Side-chain swaps in a minibinder against free methionine-R-sulfoxide reductase

The target is free methionine-R-sulfoxide reductase from the Terrabacteria group.

Target sequence: MYNKKGDDMKEKQLDALLENINYEISLLSNMSAFIKQEFKDVSWAGFYLNQDEQLILGPFQGLVACTIIPFDKGVCGACAKNLTTLRVANVHEFSGHIACDSASNSEIVLPIVIDDSLYGVLDLDSTNFNRFQEDDQLMLEKLVNILIKHLKRIKNN

Starting binder sequence: SKIENLTKEEREERIEILEKILKVIKEKFKDLEEAFYDNLVFEQEKMIKIFKGEEEPNENTGRVIYKQEKNLFADAGLKEEVEKLKIAFDPFQ

Here is the predicted structure of the unmutated complex.
């Protein structure tokens, strides 16, 4: 039951978590922690922010990471360039892969688009192969929409 | 939302367009890198569910498909089909 009956506790929990946060960096920081906490077998969760068609490392949970990713490099760059979610079952087979974390084996990256402009990307990595399935993508898309709502709320304050 | 304003006939028309697009993806785009192919299929199937009322739309669903399809589908002769879908997505903002 994936529609009306399937109200997901994660959506309500994230919305409540972000409701009282009034700073952009704090929204992203707590969302990164929430994802790392609530999604099993995720080794890295965080954001890259768009700065003049470069992805600059934002708040995250996990090991140290690449600080700048061009739009033509890695799963994150491809996501930003094409404005499309990418679920990569094996990062070592992905064309243009960059090894920011040599222990990563699978990855999902979602674009965050606000008012027709790329805000950044949400990036999750796992040490497991094929960790991210369609149900994960559906849930993460809903969580990104909640983040966008709160980013817009802060901007209008 | 504009999706909620569509008649039953308009929803069915959009579903038929999406099914045509999905068939073209499976016939002509199977050689794309796996992650791109999988997401193309996933997004069309999600949109079909949305027009059937089985899934709720979100702010980014149509926009992502739209920009992606603009670059990939022009050579496949689907430009008019994508234009018809635009009407359903623009009011989400």
């Amino acid at each position: 039951m994936y529609n009306k009956k399937g109200d997901d506790m994660k959506e309500k929990q994230l919305d409540a978590l972000l409701e009282n946060i009034n700073y952009e960096i704090s929204l992203l920081s707590n969302m990164s922690a929430f994802i790392k906490q609530e999604f099993k077998d995720v080794s890295w969760a965080g954001f890259y922010l768009n700065q003049d068609e470069q992805l600059i490392l934002g708040p995250f949970q996990g090991l140290v990471a690449c600080t700048i990713i061009p739009f033509d490099k890695g799963v994150c760059g491809a996501c930003a360039k094409n404005l499309t979610t990418l679920r990569v079952a094996n990062v070592h087979e992905f064309s243009g892969h960059i090894a920011c974390d040599s222990a990563s084996n699978s990855e999902i990256v979602l674009p965050i688009v606000i008012d027709d402009s790329l805000y950044g990307v949400l990036d999750l990595d796992s040490t497991n192969f094929n960790r991210f399935q369609e149900d994960d993508q559906l849930m993460l898309e809903k969580l990104v929409n909640i983040l966008i709502k709160h980013l817009k709320r802060i901007k209008n304050n | 939302s504009k999706i909620e304003n569509l008649t039953k006939e308009e929803r069915e028309e959009r579903i038929e367009i999406l099914e045509k697009i999905l068939k073209v993806i499976k016939e002509k785009f199977k050689d794309l890198e796996e992650a791109f192919y999988d997401n193309l299929v996933f997004e069309q199937e999600k949109m079909i569910k949305i027009f059937k009322g089985e899934e709720e739309p979100n702010e980014n669903t149509g926009r992502v498909i739209y920009k992606q399809e603009k670059n990939l589908f022009a050579d496949a002769g689907l430009k008019e089909e994508v234009e018809k879908l635009k009407i359903a997505f623009d009011p989400f903002q």

Every structure here, and every gain, loss or tie, is a computational estimate rather than a measurement.

1. Problem: How does the starting binder, our first incumbent, respond to F to Q at position 42 together with N to L at position 60? Solution: The mutant ranks far lower and cannot be placed reliably on the target. Originally, F42 in the binder's helix 2 rests against target E134, Q137 and L138, while N60 in helix 3 grazes target V113, N145 and I148. Losing the aromatic ring may be costly, but either swap could be responsible.

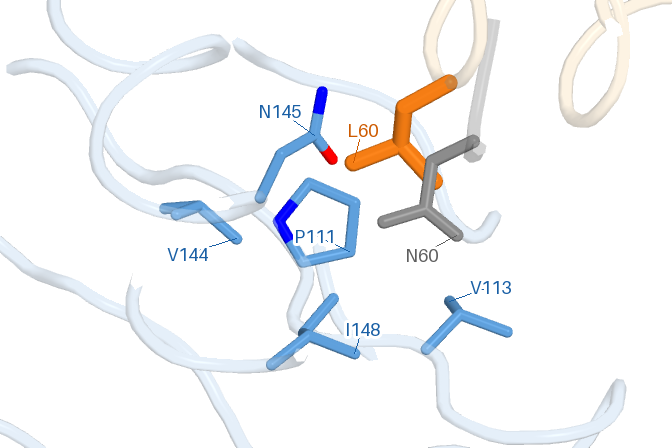
N to L at position 60 near target V113, N145 and I148, with the old side chain gray, the new one orange and target residues blue. Here and below, any dashes link polar atoms that lie close in one sampled model; the text goes by what most predictions agree on, which may be fewer bonds.

2. Problem: What follows from D to Q at position 38 and Q to S at position 68? Solution: The pair is predicted to be neutral, so the incumbent stays. Binder position 38 only brushes target R87 with either side chain. The short S68 gives up the hydrogen bond from Q68 to target T84, which suggests that this bond is dispensable here.

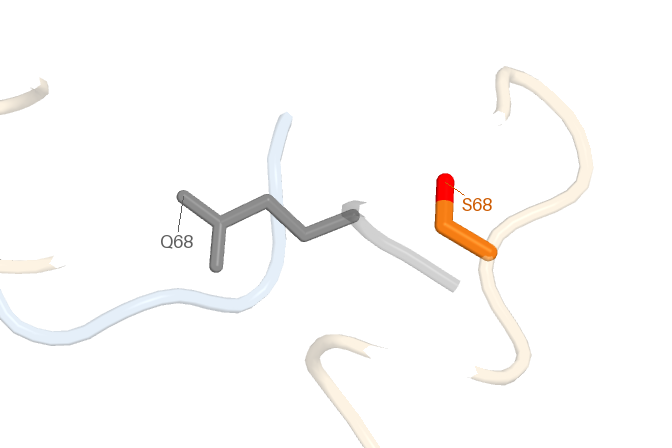
Q to S at position 68, with the old binder overlaid on the new pose and no target residue close enough to draw.

3. Problem: What does E to R at position 33 do? Solution: Predicted affinity is much lower, and no dependable pose emerges. E33, in a binder loop, lies against target F94 and S95 and hydrogen-bonds to the S95 backbone. Arginine is longer and oppositely charged, and may be unable to reproduce that fit.

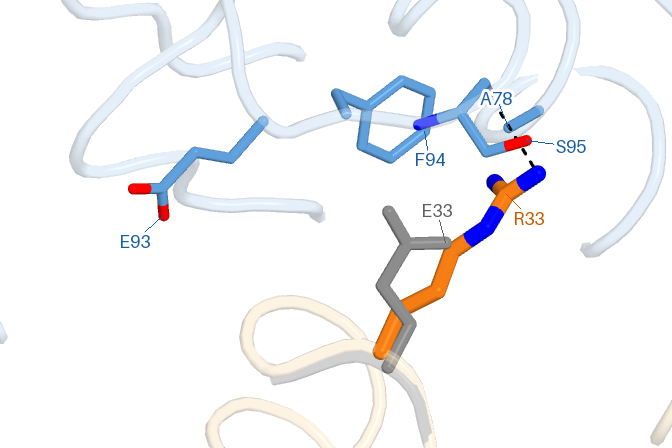
E to R at position 33, beside target E93, F94 and S95.

4. Problem: How does E to K at position 33 fare alongside E to A at position 55? Solution: This mutant ranks lower. Binder K33 keeps the backbone hydrogen bond to target S95 but loses F94, while A55 drops the loop's faint contact with target L138 and K142. Binder A35 also slips off target L86. The thinner interface could explain the decline, though the swaps cannot be judged separately.

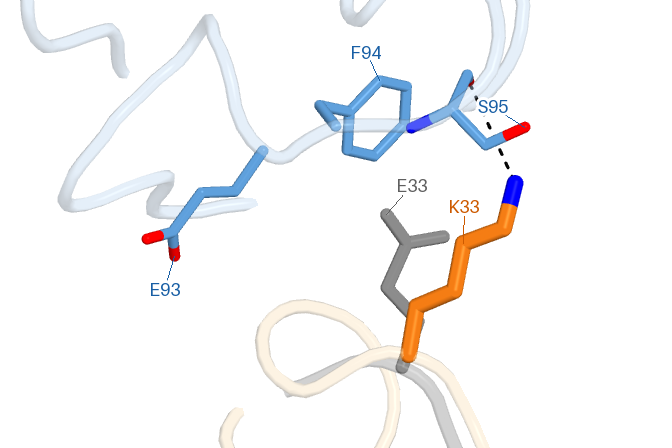
E to K at position 33, with target E93, F94 and S95.

5. Problem: What is the effect of F to P at position 42? Solution: The swap is predicted to be strongly deleterious, leaving the binder's placement uncertain. Proline removes the ring that covers target E134, Q137 and L138. It also lacks a backbone NH, so it probably distorts the binder's helix 2.

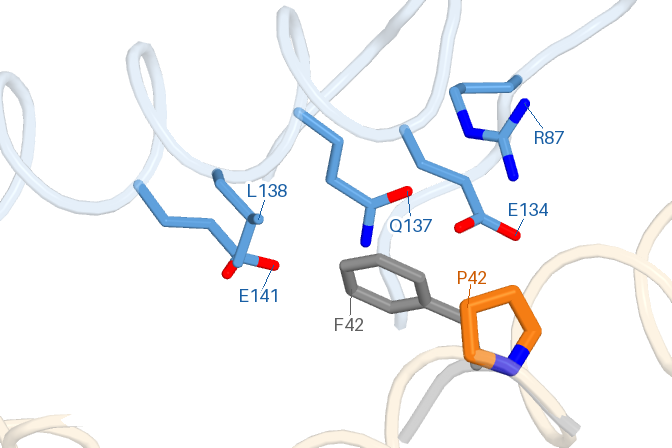
F to P at position 42, overlaid on the earlier pose near target E134, Q137 and L138.

6. Problem: Where does F to K at position 36 leave the design? Solution: It ranks far below the incumbent, with no trustworthy pose. F36, in the binder's helix 2, nestles among target N82, T84, L86 and F94. Lysine would bring a charge into this partly hydrophobic patch, likely a poor trade for a broad nonpolar ring.

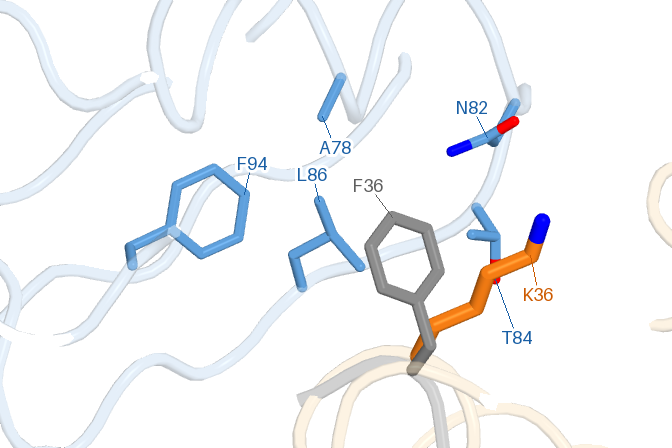
F to K at position 36, among target A78, N82, T84, L86 and F94.

7. Problem: Does N to M at position 58 change the ranking? Solution: It stays about level, and the incumbent remains. Binder loop residue N58 touches and hydrogen-bonds to target N145, whereas M58 leans on target E141 and K142. The new packing appears to offset the lost polar contact.

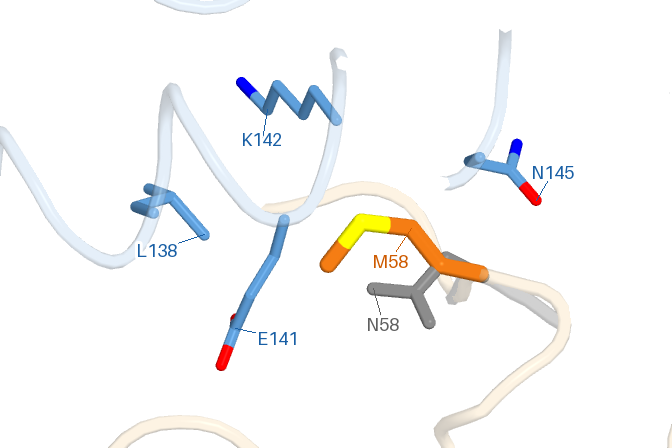
N to M at position 58, near target E141, K142 and N145.

8. Problem: What comes of N to Q at position 39 with E to M at position 55? Solution: The mutant ranks higher and becomes the incumbent, carrying both swaps forward. In the binder's helix 2, Q39 retains contact with target T85 and a hydrogen bond to Q137, but loses the bonds N39 makes to T84 and the T85 backbone. Binder M55 settles against target L138, which glutamate only skims. That hydrophobic pairing is a plausible source of the gain, but neither swap is tested alone.

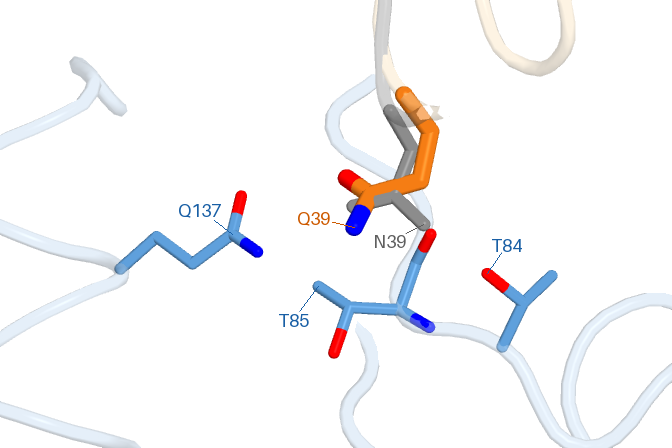
N to Q at position 39, with target T84, T85 and Q137.

9. Problem: How does the new incumbent take E to M at position 33? Solution: Predicted affinity falls sharply, and the pose becomes unreliable. Methionine lacks the carboxylate with which binder E33 can accept a hydrogen bond from the target's S95 backbone. Since arginine also fares badly, this spot seems to ask for more than length or polarity alone.

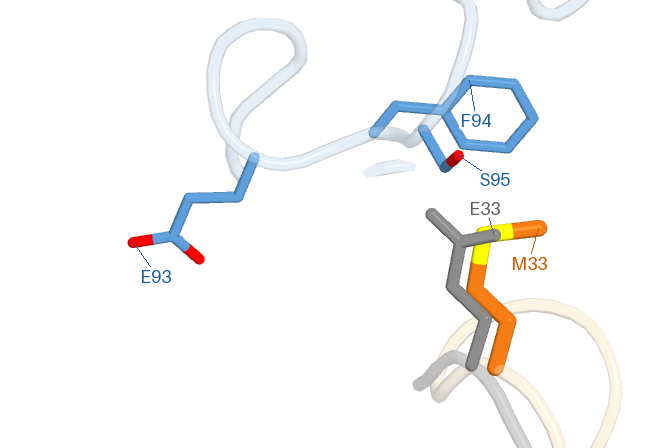
E to M at position 33, next to target E93, F94 and S95.

10. Problem: Binder E43, in helix 2, sits near the like-charged target E141, so what does E to R at position 43 bring? Solution: The swap is predicted to be deleterious and is dropped. R43 forms no salt bridge, nor any lasting target contact, and binder M55 comes away from target L138. Reversing a charge evidently does not guarantee a new partner.

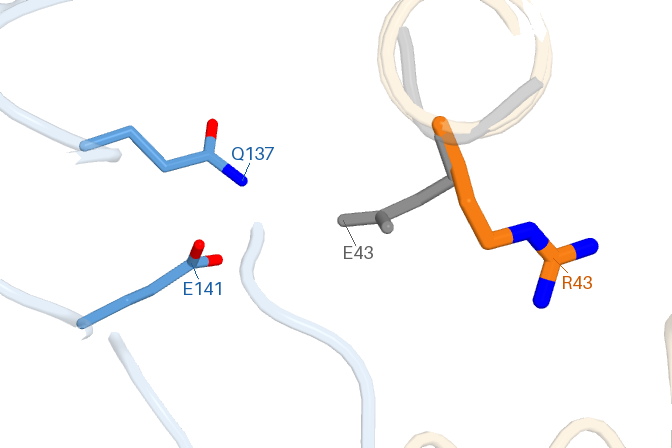
E to R at position 43, near target Q137 and E141.

11. Problem: How does F to M at position 42 compare with the incumbent? Solution: It ranks lower. Binder M42 still meets target E134, Q137 and L138, and binder Q39 gains a hydrogen bond to target T84, but M55 loses hold of target L138. A flexible chain may fill this site and support its neighbors less well than a rigid ring.

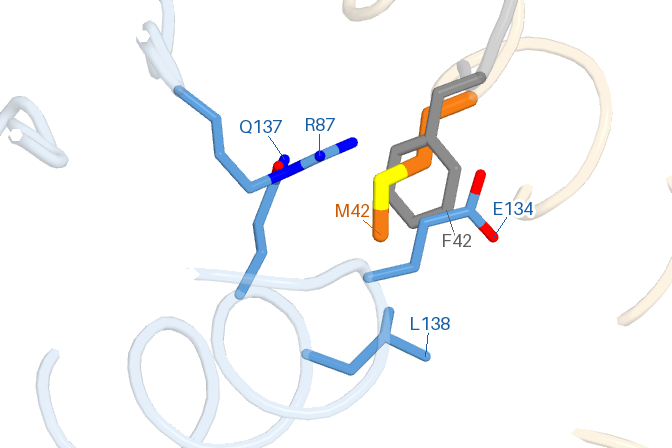
F to M at position 42, against target E134, Q137 and L138.

12. Problem: What happens with A to V at position 35 plus E to F at position 43? Solution: The mutant ranks much lower. V35, in the binder's helix 2, engages target V88 and F94, which alanine hardly reaches, but F43 finds no stable partner. Binder F36 also loses target F94, and binder E33 no longer packs against target S95. This mutant alone cannot apportion the blame.

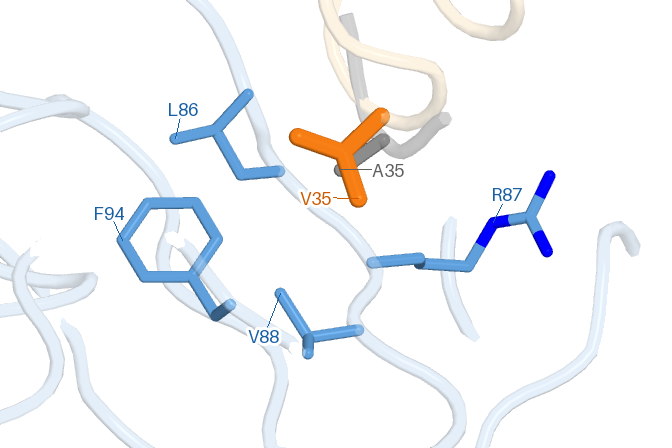
A to V at position 35, with target L86, R87, V88 and F94.

13. Problem: And what of A to V at position 35 by itself? Solution: Predicted affinity is higher, and this mutant takes over as incumbent. Valine's extra methyl groups fit against target L86, V88 and F94, a natural hydrophobic match. Binder E33 loses packing against target F94 and S95, while binder K67 gains target L83 and binder Q68 touches and hydrogen-bonds to target T84. The comparison points to F43 as the liability in mutant 12.

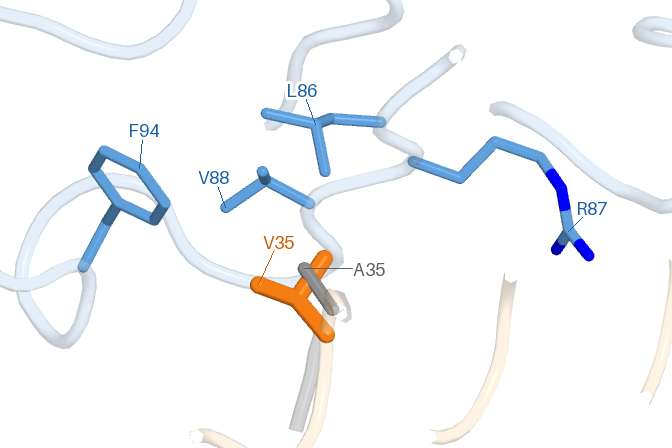
A to V at position 35 as a single swap, beside target L86, R87, V88 and F94.

14. Problem: What results from E to D at position 59, in the binder's helix 3? Solution: The swap is predicted to be highly deleterious, so E59 stays. In the incumbent, E59 has no persistent target contact, and D59 merely grazes target N145. Binder K67 and Q68 lose target L83 and T84, though V64 picks up target L83 and K67 forms a salt bridge with target D116. These contacts do not readily explain so large a drop, but aspartate's weaker helix preference may contribute.

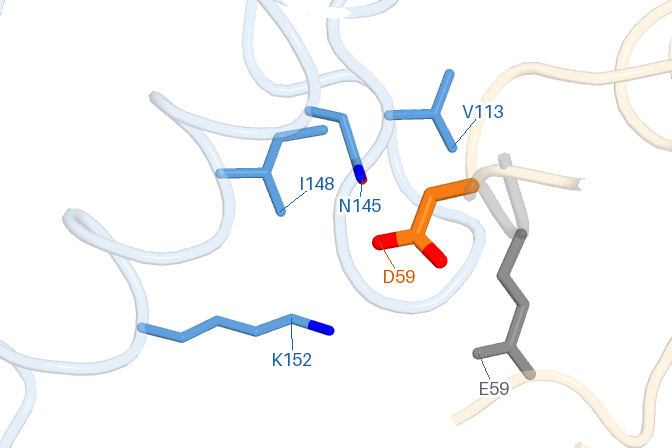
E to D at position 59, with the old binder overlaid on the new pose near target V113, N145, I148 and K152.

15. Problem: How does T to V at position 61 turn out? Solution: The swap is predicted to be beneficial and is kept. Binder T61, in helix 3, only just reaches target E141, whereas V61 rests against it, and binder Q68 adds contact with target L83. Replacing a hydroxyl with a methyl probably suits the nonpolar stem of that glutamate.

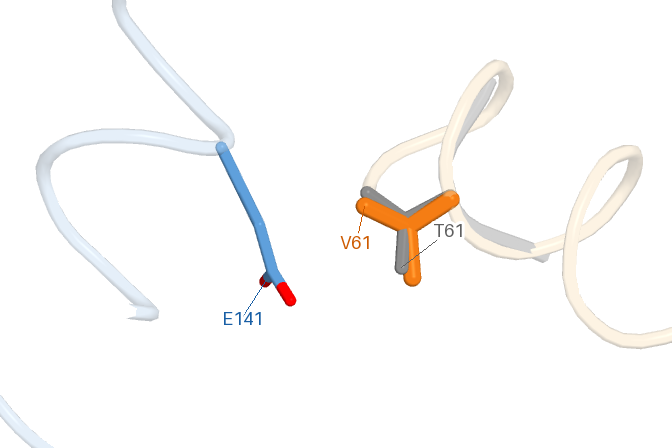
T to V at position 61, beside target E141.

The best design overall carries V35, Q39, M55 and V61. It ranks far higher than the start, and its interface is predicted with confidence.

Final binder sequence: SKIENLTKEEREERIEILEKILKVIKEKFKDLEEVFYDQLVFEQEKMIKIFKGEMEPNENVGRVIYKQEKNLFADAGLKEEVEKLKIAFDPFQ

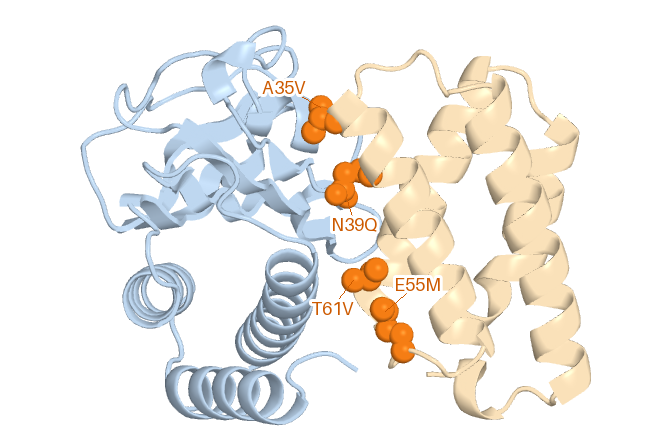
The final complex, with the target pale blue, the binder pale orange and the side chains that differ from the start as orange spheres.

What does this target want? The predictions favor hydrophobic packing from the binder's helix 2: valine at 35 and phenylalanine at 36 around target L86 and F94, and phenylalanine at 42 over target E134, Q137 and L138. They also favor valine at 61 against target E141 and, as a pair, glutamine at 39 bonding to target Q137 with methionine at 55 on target L138.

Among polar binder residues, they favor keeping E33 for the target's S95 backbone, E43, which hydrogen-bonds to target Q137 in the final model, and E59. Binder K46 forms a salt bridge with target E141 and binder N60 hydrogen-bonds to target N145, though neither is tested alone. Binder positions 38, 58 and 68 tolerate the swaps tried.

The predictions disfavor R or M at binder position 33, K at 36, P or M at 42, R or F at 43, and D at 59.